Researcher: The target is a DUF493 domain-containing protein from Cytophagales, possibly just one domain of it: MDQSTDSFKEKLDNTHSFPTLYVFKFIVKPDQVNEIEKLFPKHEVTQKSSSGGKYVSTTVKIMAASSQEIIDHYQEAAKIEGIISL

The starting binder is a nanobody, numbered sequentially along its chain: QVQLQESGGGLVQAGGSLRLSCAASAASGTIEVMGWYRQAPGKERAAAAAATDTGRTLAADSVKGRFTISRDNAKNTVYLQMNSLKPEDTAVYYCAAILEDDPLNLYWGQGTQVTVSS

Backbone model:
């Protein structure tokens, strides 16, 4: 049983009513932006350079239908080496 | 910080249309998303539709095909065209905004009542 995921889901359910607008921000290396795009194939991924071009801040805006949808996206993103989820 | 002012609510017969407007003022930065939530009687507030600063639109399944959202960035204004209205669309409609450098906070307008009679 993954208690940290269950706790985060409970917090999302307690602080949001669905559907809701939700904004993801991920810090990745430039060559990883395509990996973010693959996780969100129906949504625009916008980006800004950070740290003098070594990293990219990517932003994805979605209409989230449930807390599980948000969690699923974070779990898939966590597989990207070195990713920072903001 | 942003101030949001809604207009355009009212009473309409089922099958009818309404157009809501929301103007943003005093924004402290880029408004990344502007859109509409609604709260029906006895229900929690839920997102209906939104437009991003790059022109993309987002919509809840319950309103796809019936509601069209548009955004005029020069006026910091978002419009919600509501067609084929049903009694279950009766709600207070709230304009909402997410700022680029404060993405975890939603800013709200005061709300405008939409009532759809059968």
């Amino acid at each position: 049983m993954d208690q940290s995921t269950d706790s985060f889901k409970e917090k999302l359910d307690n602080t949001h009513s669905f559907p809701t607008l939700y904004v993801f921000k991920f810090i990745v290396k430039p060559d990883q932006v395509n990996e973010i795009e693959k996780l969100f194939p129906k949504h625009e991924v916008t980006q800004k350079s950070s740290s003098g071009g070594k990293y990219v801040s990517t932003t994805v805006k979605i209409m989230a239908a449930s807390s599980q949808e948000i969690i699923d996206h974070y779990q898939e993103a966590a597989k990207i080496e070195g990713i920072i989820s903001l | 910080q942003v101030q949001l002012q809604e207009s355009g609510g009212g009473l309409v017969q089922a099958g009818g249309s309404l157009r809501l407007s929301c103007a943003a003022s005093a924004a402290s930065g880029t408004i990344e998303v502007m859109g509409w939530y609604r709260q029906a009687p006895g229900k929690e507030r839920a997102a209906a539709a939104a437009a991003t600063d790059t022109g993309r639109t987002l919509a809840a399944d319950s309103v796809k095909g019936r509601f069209t959202i548009s955004r005029d960035n020069a006026k910091n204004t978002v419009y919600l065209q509501m067609n084929s209205l049903k009694p279950e669309d009766t709600a207070v409609y709230y304009c909402a905004a997410i700022l680029e450098d404060d993405p975890l906070n939603l800013y709200w307008g005061q709300g405008t009542q939409v009532t759809v009679s059968s």

Where does it sit?

Modeller: Against the target's strands, at nonpolar L21, V23 and M63 and charged K25 and K61, and on loop residues including P19 and E44. All three binder CDR loops take part, along with framework residues. The structures and the direction of each binding change are computed, with no measurement to confirm them.

Researcher: What does T54I/E100D do?

Modeller: It is predicted to weaken binding greatly. In CDR2, isoleucine still lies against target E44 but lacks threonine's hydrogen-bonding hydroxyl. In CDR3, the salt bridge to target K48 disappears, perhaps because aspartate is shorter.

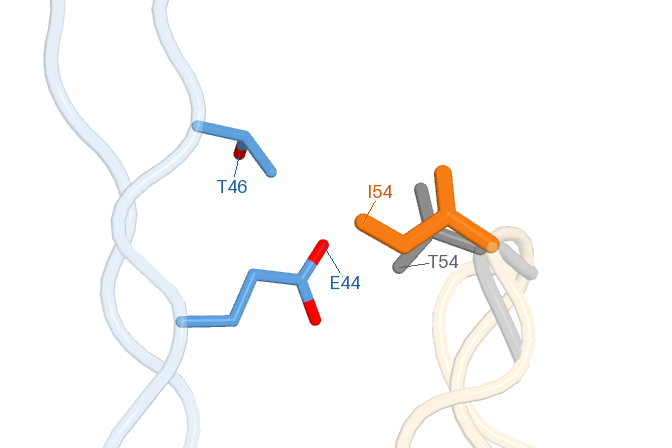
T54I near target E44 and T46, with the old side chain gray, the new one orange and target residues blue. These views use one predicted model apiece and draw its polar contacts as dashes; the discussion ignores those that don't recur across predictions.

Researcher: And A59V/L106I?

Modeller: Predicted affinity rises, though the contacts hardly explain why. CDR2 position 59 grazes target M63 before and after, and CDR3 position 106 gains only a light touch on target T20. This becomes the best design so far, and the next replacements build on it.

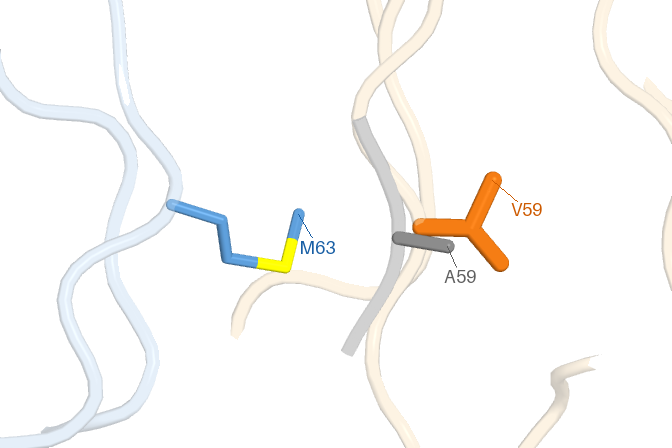
A59V near target M63.

Researcher: What about A50E/I98S?

Modeller: The modelled interface deteriorates sharply, and no reliable pose emerges. Binder A50 in CDR2 and I98 in CDR3 both rest on target L21, with I98 also covering V23. Charged and polar replacements probably suit this greasy patch poorly.

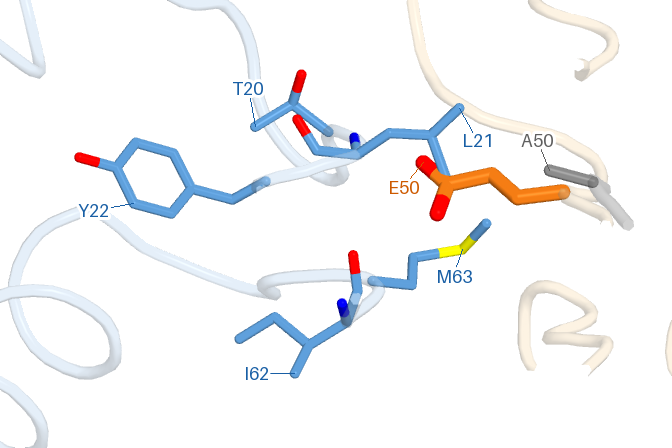
A50E laid onto the earlier pose, near target L21, Y22 and M63.

Researcher: T54K/I98F?

Modeller: That is computed to be very unfavorable. Lysine could pair with target E44, but merely leans on it, losing threonine's hydrogen bond. Phenylalanine keeps target L21 and gives up V23. Binder D53 and E100 also lose their salt bridges.

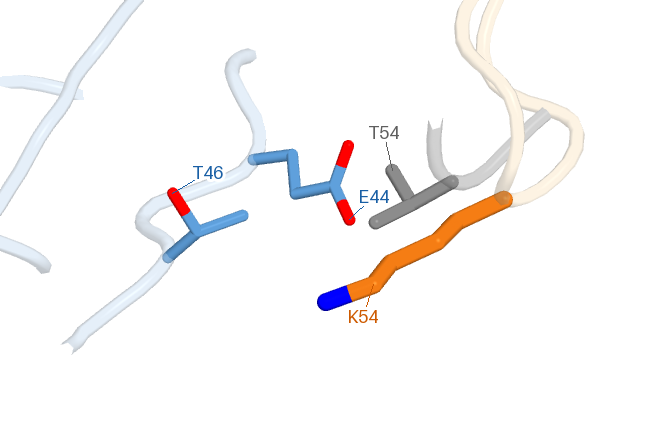
T54K near target E44 and T46.

Researcher: How does V33A/T52I fare?

Modeller: Predicted affinity falls steeply. In CDR1, valine packs against target L21 and K61, whereas alanine only brushes L21. In CDR2, I52 adds a backbone hydrogen bond to target K61, but binder Y37 leaves target L21. Lost nonpolar packing may outweigh the polar gains.

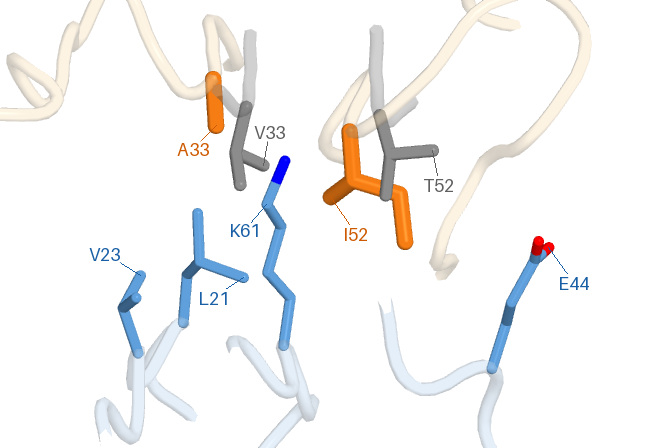
V33A/T52I near target L21, V23, E44 and K61.

Researcher: And T54F/L58F?

Modeller: The pair is predicted to weaken binding severely, leaving the pose uncertain. Binder L58 in CDR2 nestles among target L21, K61, I62 and M63, where a rigid ring may fit badly. F54 also lacks the hydroxyl that bonds to target E44.

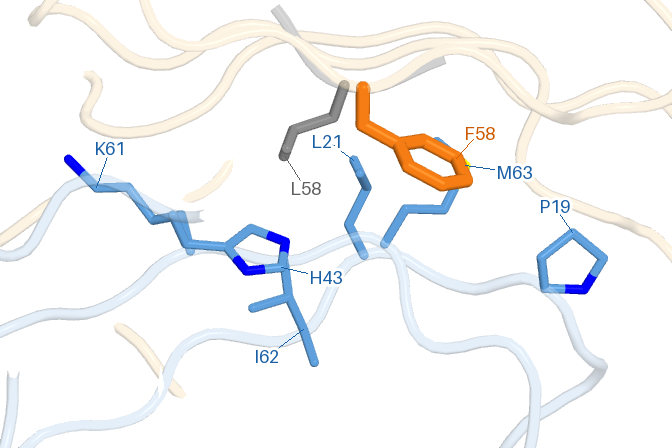
L58F laid onto the earlier pose, near target L21, K61, I62 and M63.

Researcher: What happens with T52D/L58S?

Modeller: The modelled interface deteriorates badly, with no dependable placement. Aspartate could attract target K61, which binder T52 rests against, but small, polar serine is unlikely to replace leucine's broad packing.

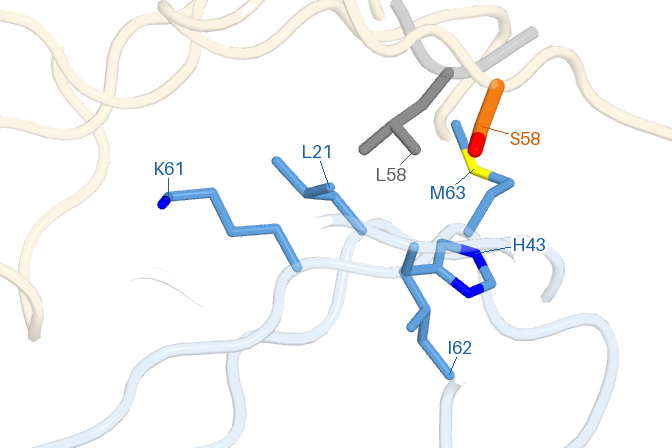
L58S near target L21, K61, I62 and M63.

Researcher: V33D/A50G?

Modeller: This design is computed to be strongly unfavorable. Aspartate forms a salt bridge with target K61 but abandons L21, which glycine, lacking alanine's methyl group, only skims. Binder I98 loses target L21 too, and binder E32 loses its bridge to target K25.

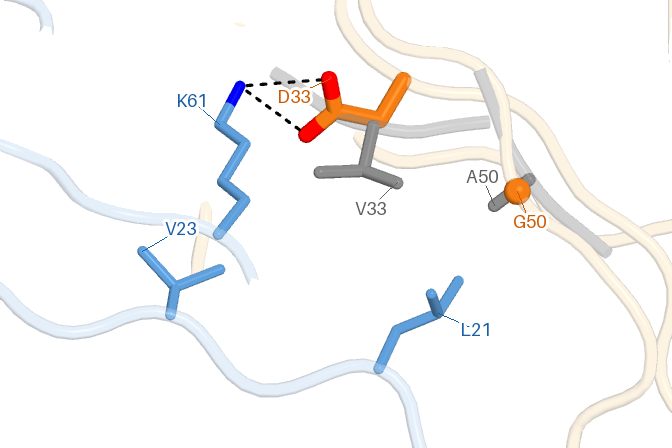
V33D/A50G near target L21, V23 and K61.

Researcher: What about A50Q/V59I?

Modeller: Predicted affinity falls a long way, and the binder adopts a different pose. Glutamine hydrogen-bonds to the backbone of target I83 and S85 instead of resting on L21, while I59 has no lasting contact. The original site may lack room for glutamine.

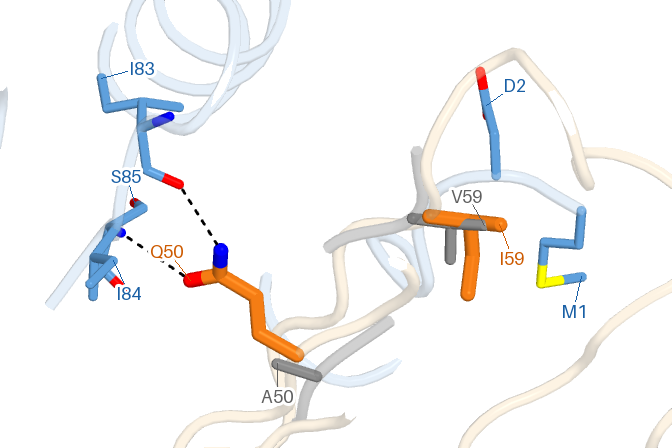
A50Q/V59I with the old binder laid onto the new pose, near target I83, I84 and S85.

Researcher: And V33D/R56V?

Modeller: It is predicted to weaken binding. Aspartate retains target L21 and bridges to K61, while CDR2 position 56 still lies against target E44. However, binder E32 loses its bridge to target K25, and binder D53 its bridge to K61. The added acid may compete with its neighbours.

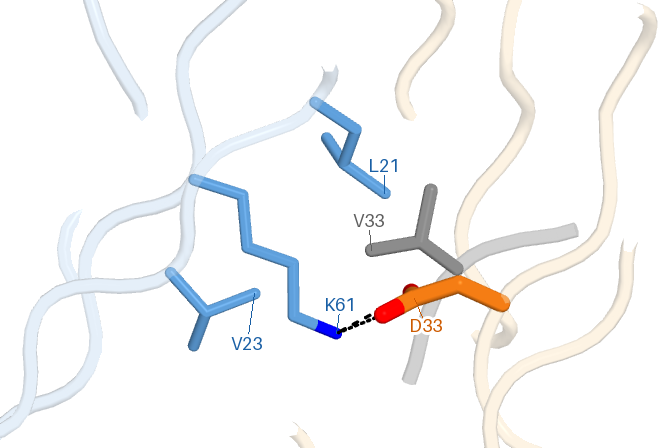
V33D near target L21, V23 and K61.

Researcher: How about V33N/L58F?

Modeller: The modelled interface deteriorates drastically, and the pose cannot be trusted. Both original side chains pack against target L21 and K61, so a polar amide and a bulky ring may disturb the same patch.

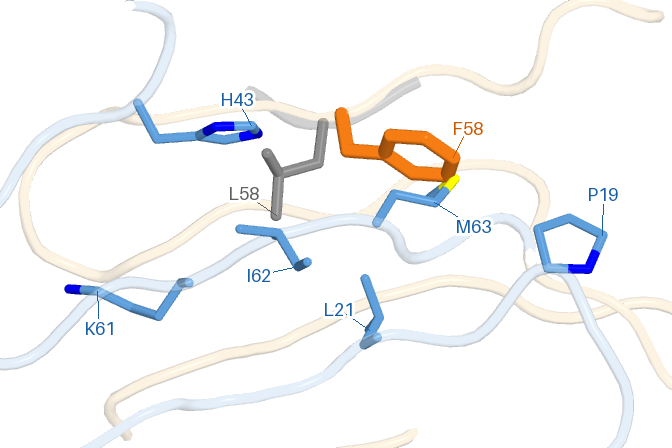
L58F laid onto the earlier pose, near target L21, K61 and M63.

Researcher: T52M/L58F?

Modeller: Predicted affinity falls heavily, again without a convincing pose. Binder T52 and L58 both touch target K61, and enlarging them together may crowd it.

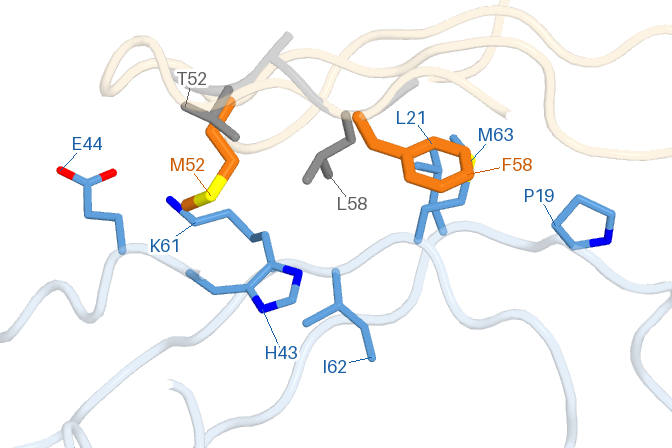
T52M/L58F laid onto the earlier pose, near target L21, E44, K61 and M63.

Researcher: What does E32Y/D53N do?

Modeller: It is computed to be highly unfavorable, with no clear binding position. Binder E32 in CDR1 pairs with target K25 and K61, and D53 in CDR2 with K61. Neutral replacements presumably leave those positive charges less well matched.

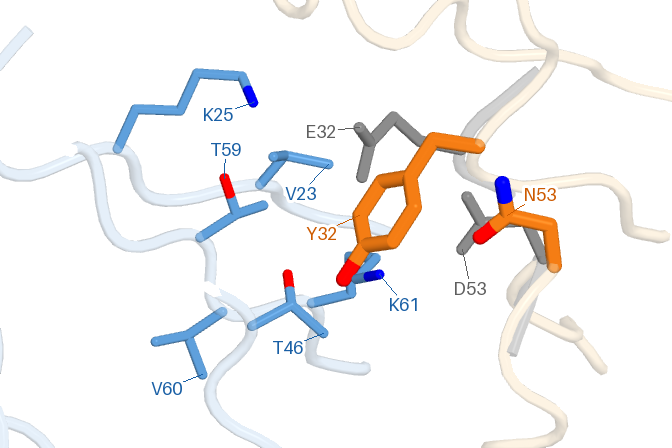
E32Y/D53N laid onto the earlier pose, near target K25, T59 and K61.

Researcher: And T52I/P103G?

Modeller: That is predicted to weaken binding greatly. Position 52 stays against target K61. In CDR3, proline covers target V23 and K25, while glycine just grazes V23 and may loosen the loop. Binder V33 also slips off target L21.

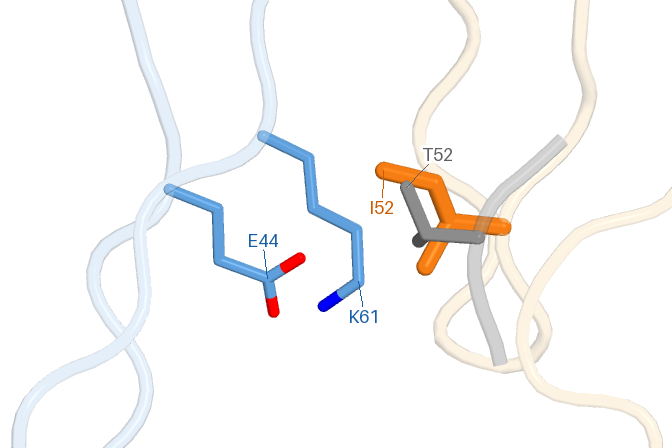
T52I near target E44 and K61.

Researcher: R56L/E100K?

Modeller: The modelled interface deteriorates sharply. Leucine keeps little of arginine's contact with target E44. Lysine gives up the salt bridge to target K48 and sits near K25, where like charges may repel. Binder D53 loses its bridge to target K61 as well.

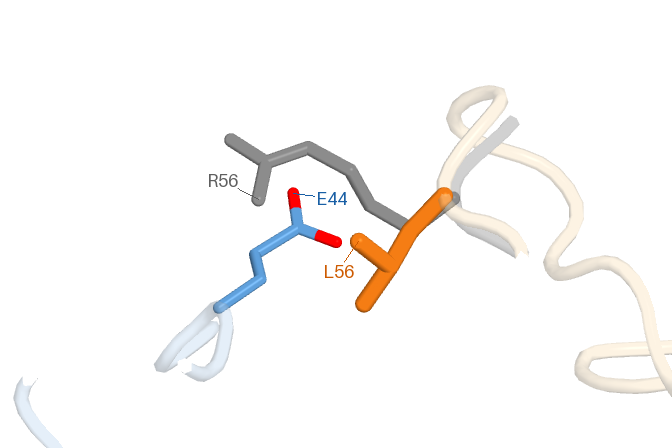
R56L near target E44.

Researcher: What about E32G/P103H?

Modeller: Predicted affinity rises. Histidine keeps proline's packing on target V23 and K25, extends it to L86 and hydrogen-bonds to the L86 backbone. Glycine surrenders the salt bridges to target K25 and K61, though its backbone hydrogen-bonds to K61. Binder E100 leaves target K48 and takes over those bridges, which may make E32 dispensable.

Binder V33 and I98 lose target L21, so those particular contacts seem negotiable. Neither replacement can be credited alone, and both carry forward in the best design so far.

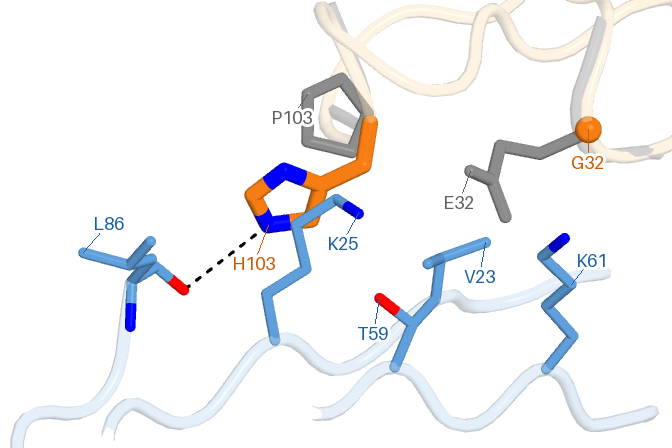
E32G/P103H near target V23, K25, K61 and L86.

Researcher: How does D53Y/L104Y compare with that?

Modeller: Predicted affinity is about unchanged, so neither is kept. In CDR3, position 104 trades a faint touch on target Y22 for packing on L86. Y53 forfeits the bridge to target K61, and binder H103 loses its hydrogen bond to target L86. Gains and losses may cancel.

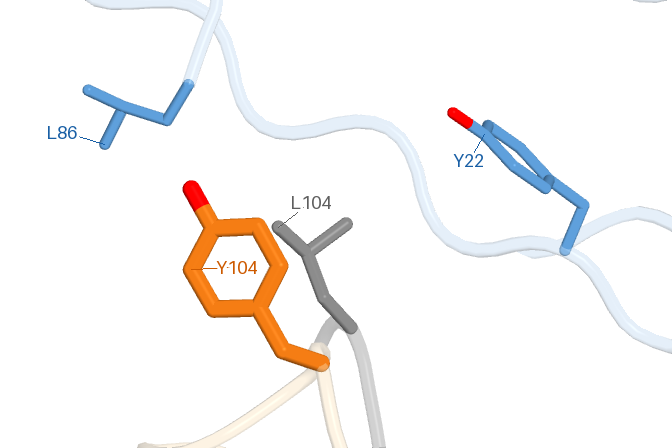
L104Y near target Y22 and L86.

Researcher: And T52D/L58A?

Modeller: It is computed to be very unfavorable, and the pose is unresolved. Alanine is probably too small to span target L21, K61, I62 and M63 as leucine does, although the new charge beside K61 may also matter.

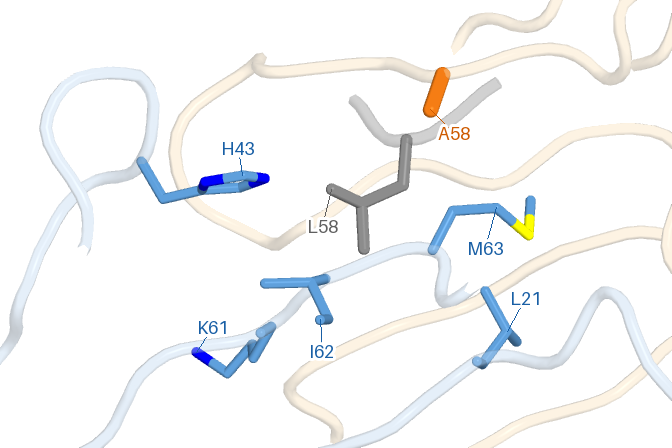
L58A near target L21, K61, I62 and M63.

Researcher: R56L/L58F?

Modeller: The modelled interface deteriorates. Position 56 stays against target E44 but loses its complementary charge. Phenylalanine retains target K61, I62 and M63 yet misses L21, suggesting a poorer fit than leucine.

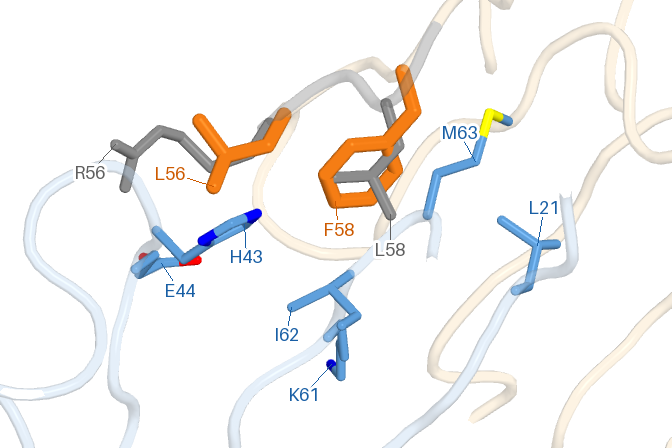
R56L/L58F near target L21, E44, K61 and M63.

Researcher: Which design is best overall?

Modeller: E32G/A59V/P103H/L106I, which is predicted to bind much more strongly than the start, with a confidently modelled interface: QVQLQESGGGLVQAGGSLRLSCAASAASGTIGVMGWYRQAPGKERAAAAAATDTGRTLVADSVKGRFTISRDNAKNTVYLQMNSLKPEDTAVYYCAAILEDDHLNIYWGQGTQVTVSS

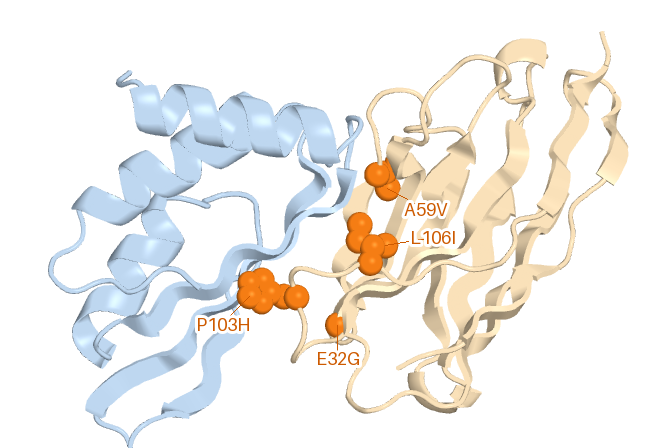
The final complex, with the target pale blue, the binder pale orange and side chains that differ from the start as orange spheres.

Researcher: What does this target want from a binder?

Modeller: The predictions favor closely fitted nonpolar side chains on target L21, V23 and M63: small A50, L58 and I98, with V33 against target K61. The binder's framework adds packing and hydrogen bonds, through Y37 to target T20 and L21, and A47 to the P19 backbone.

Around that patch, they favor acids facing target K25 and K61, supplied by binder E100 and D53, though D53 may be replaceable given gains elsewhere. Target E44 appears suited by binder T54's hydroxyl and nearby R56, and target L86 by H103, which both packs and hydrogen-bonds.

Because replacements come in pairs, individual preferences remain inferences. With that caveat, the predictions argue against polar residues at binder 33, 50 and 98, larger or smaller ones at 58, losing the hydroxyl at 52 or 54, and a positive charge at 100.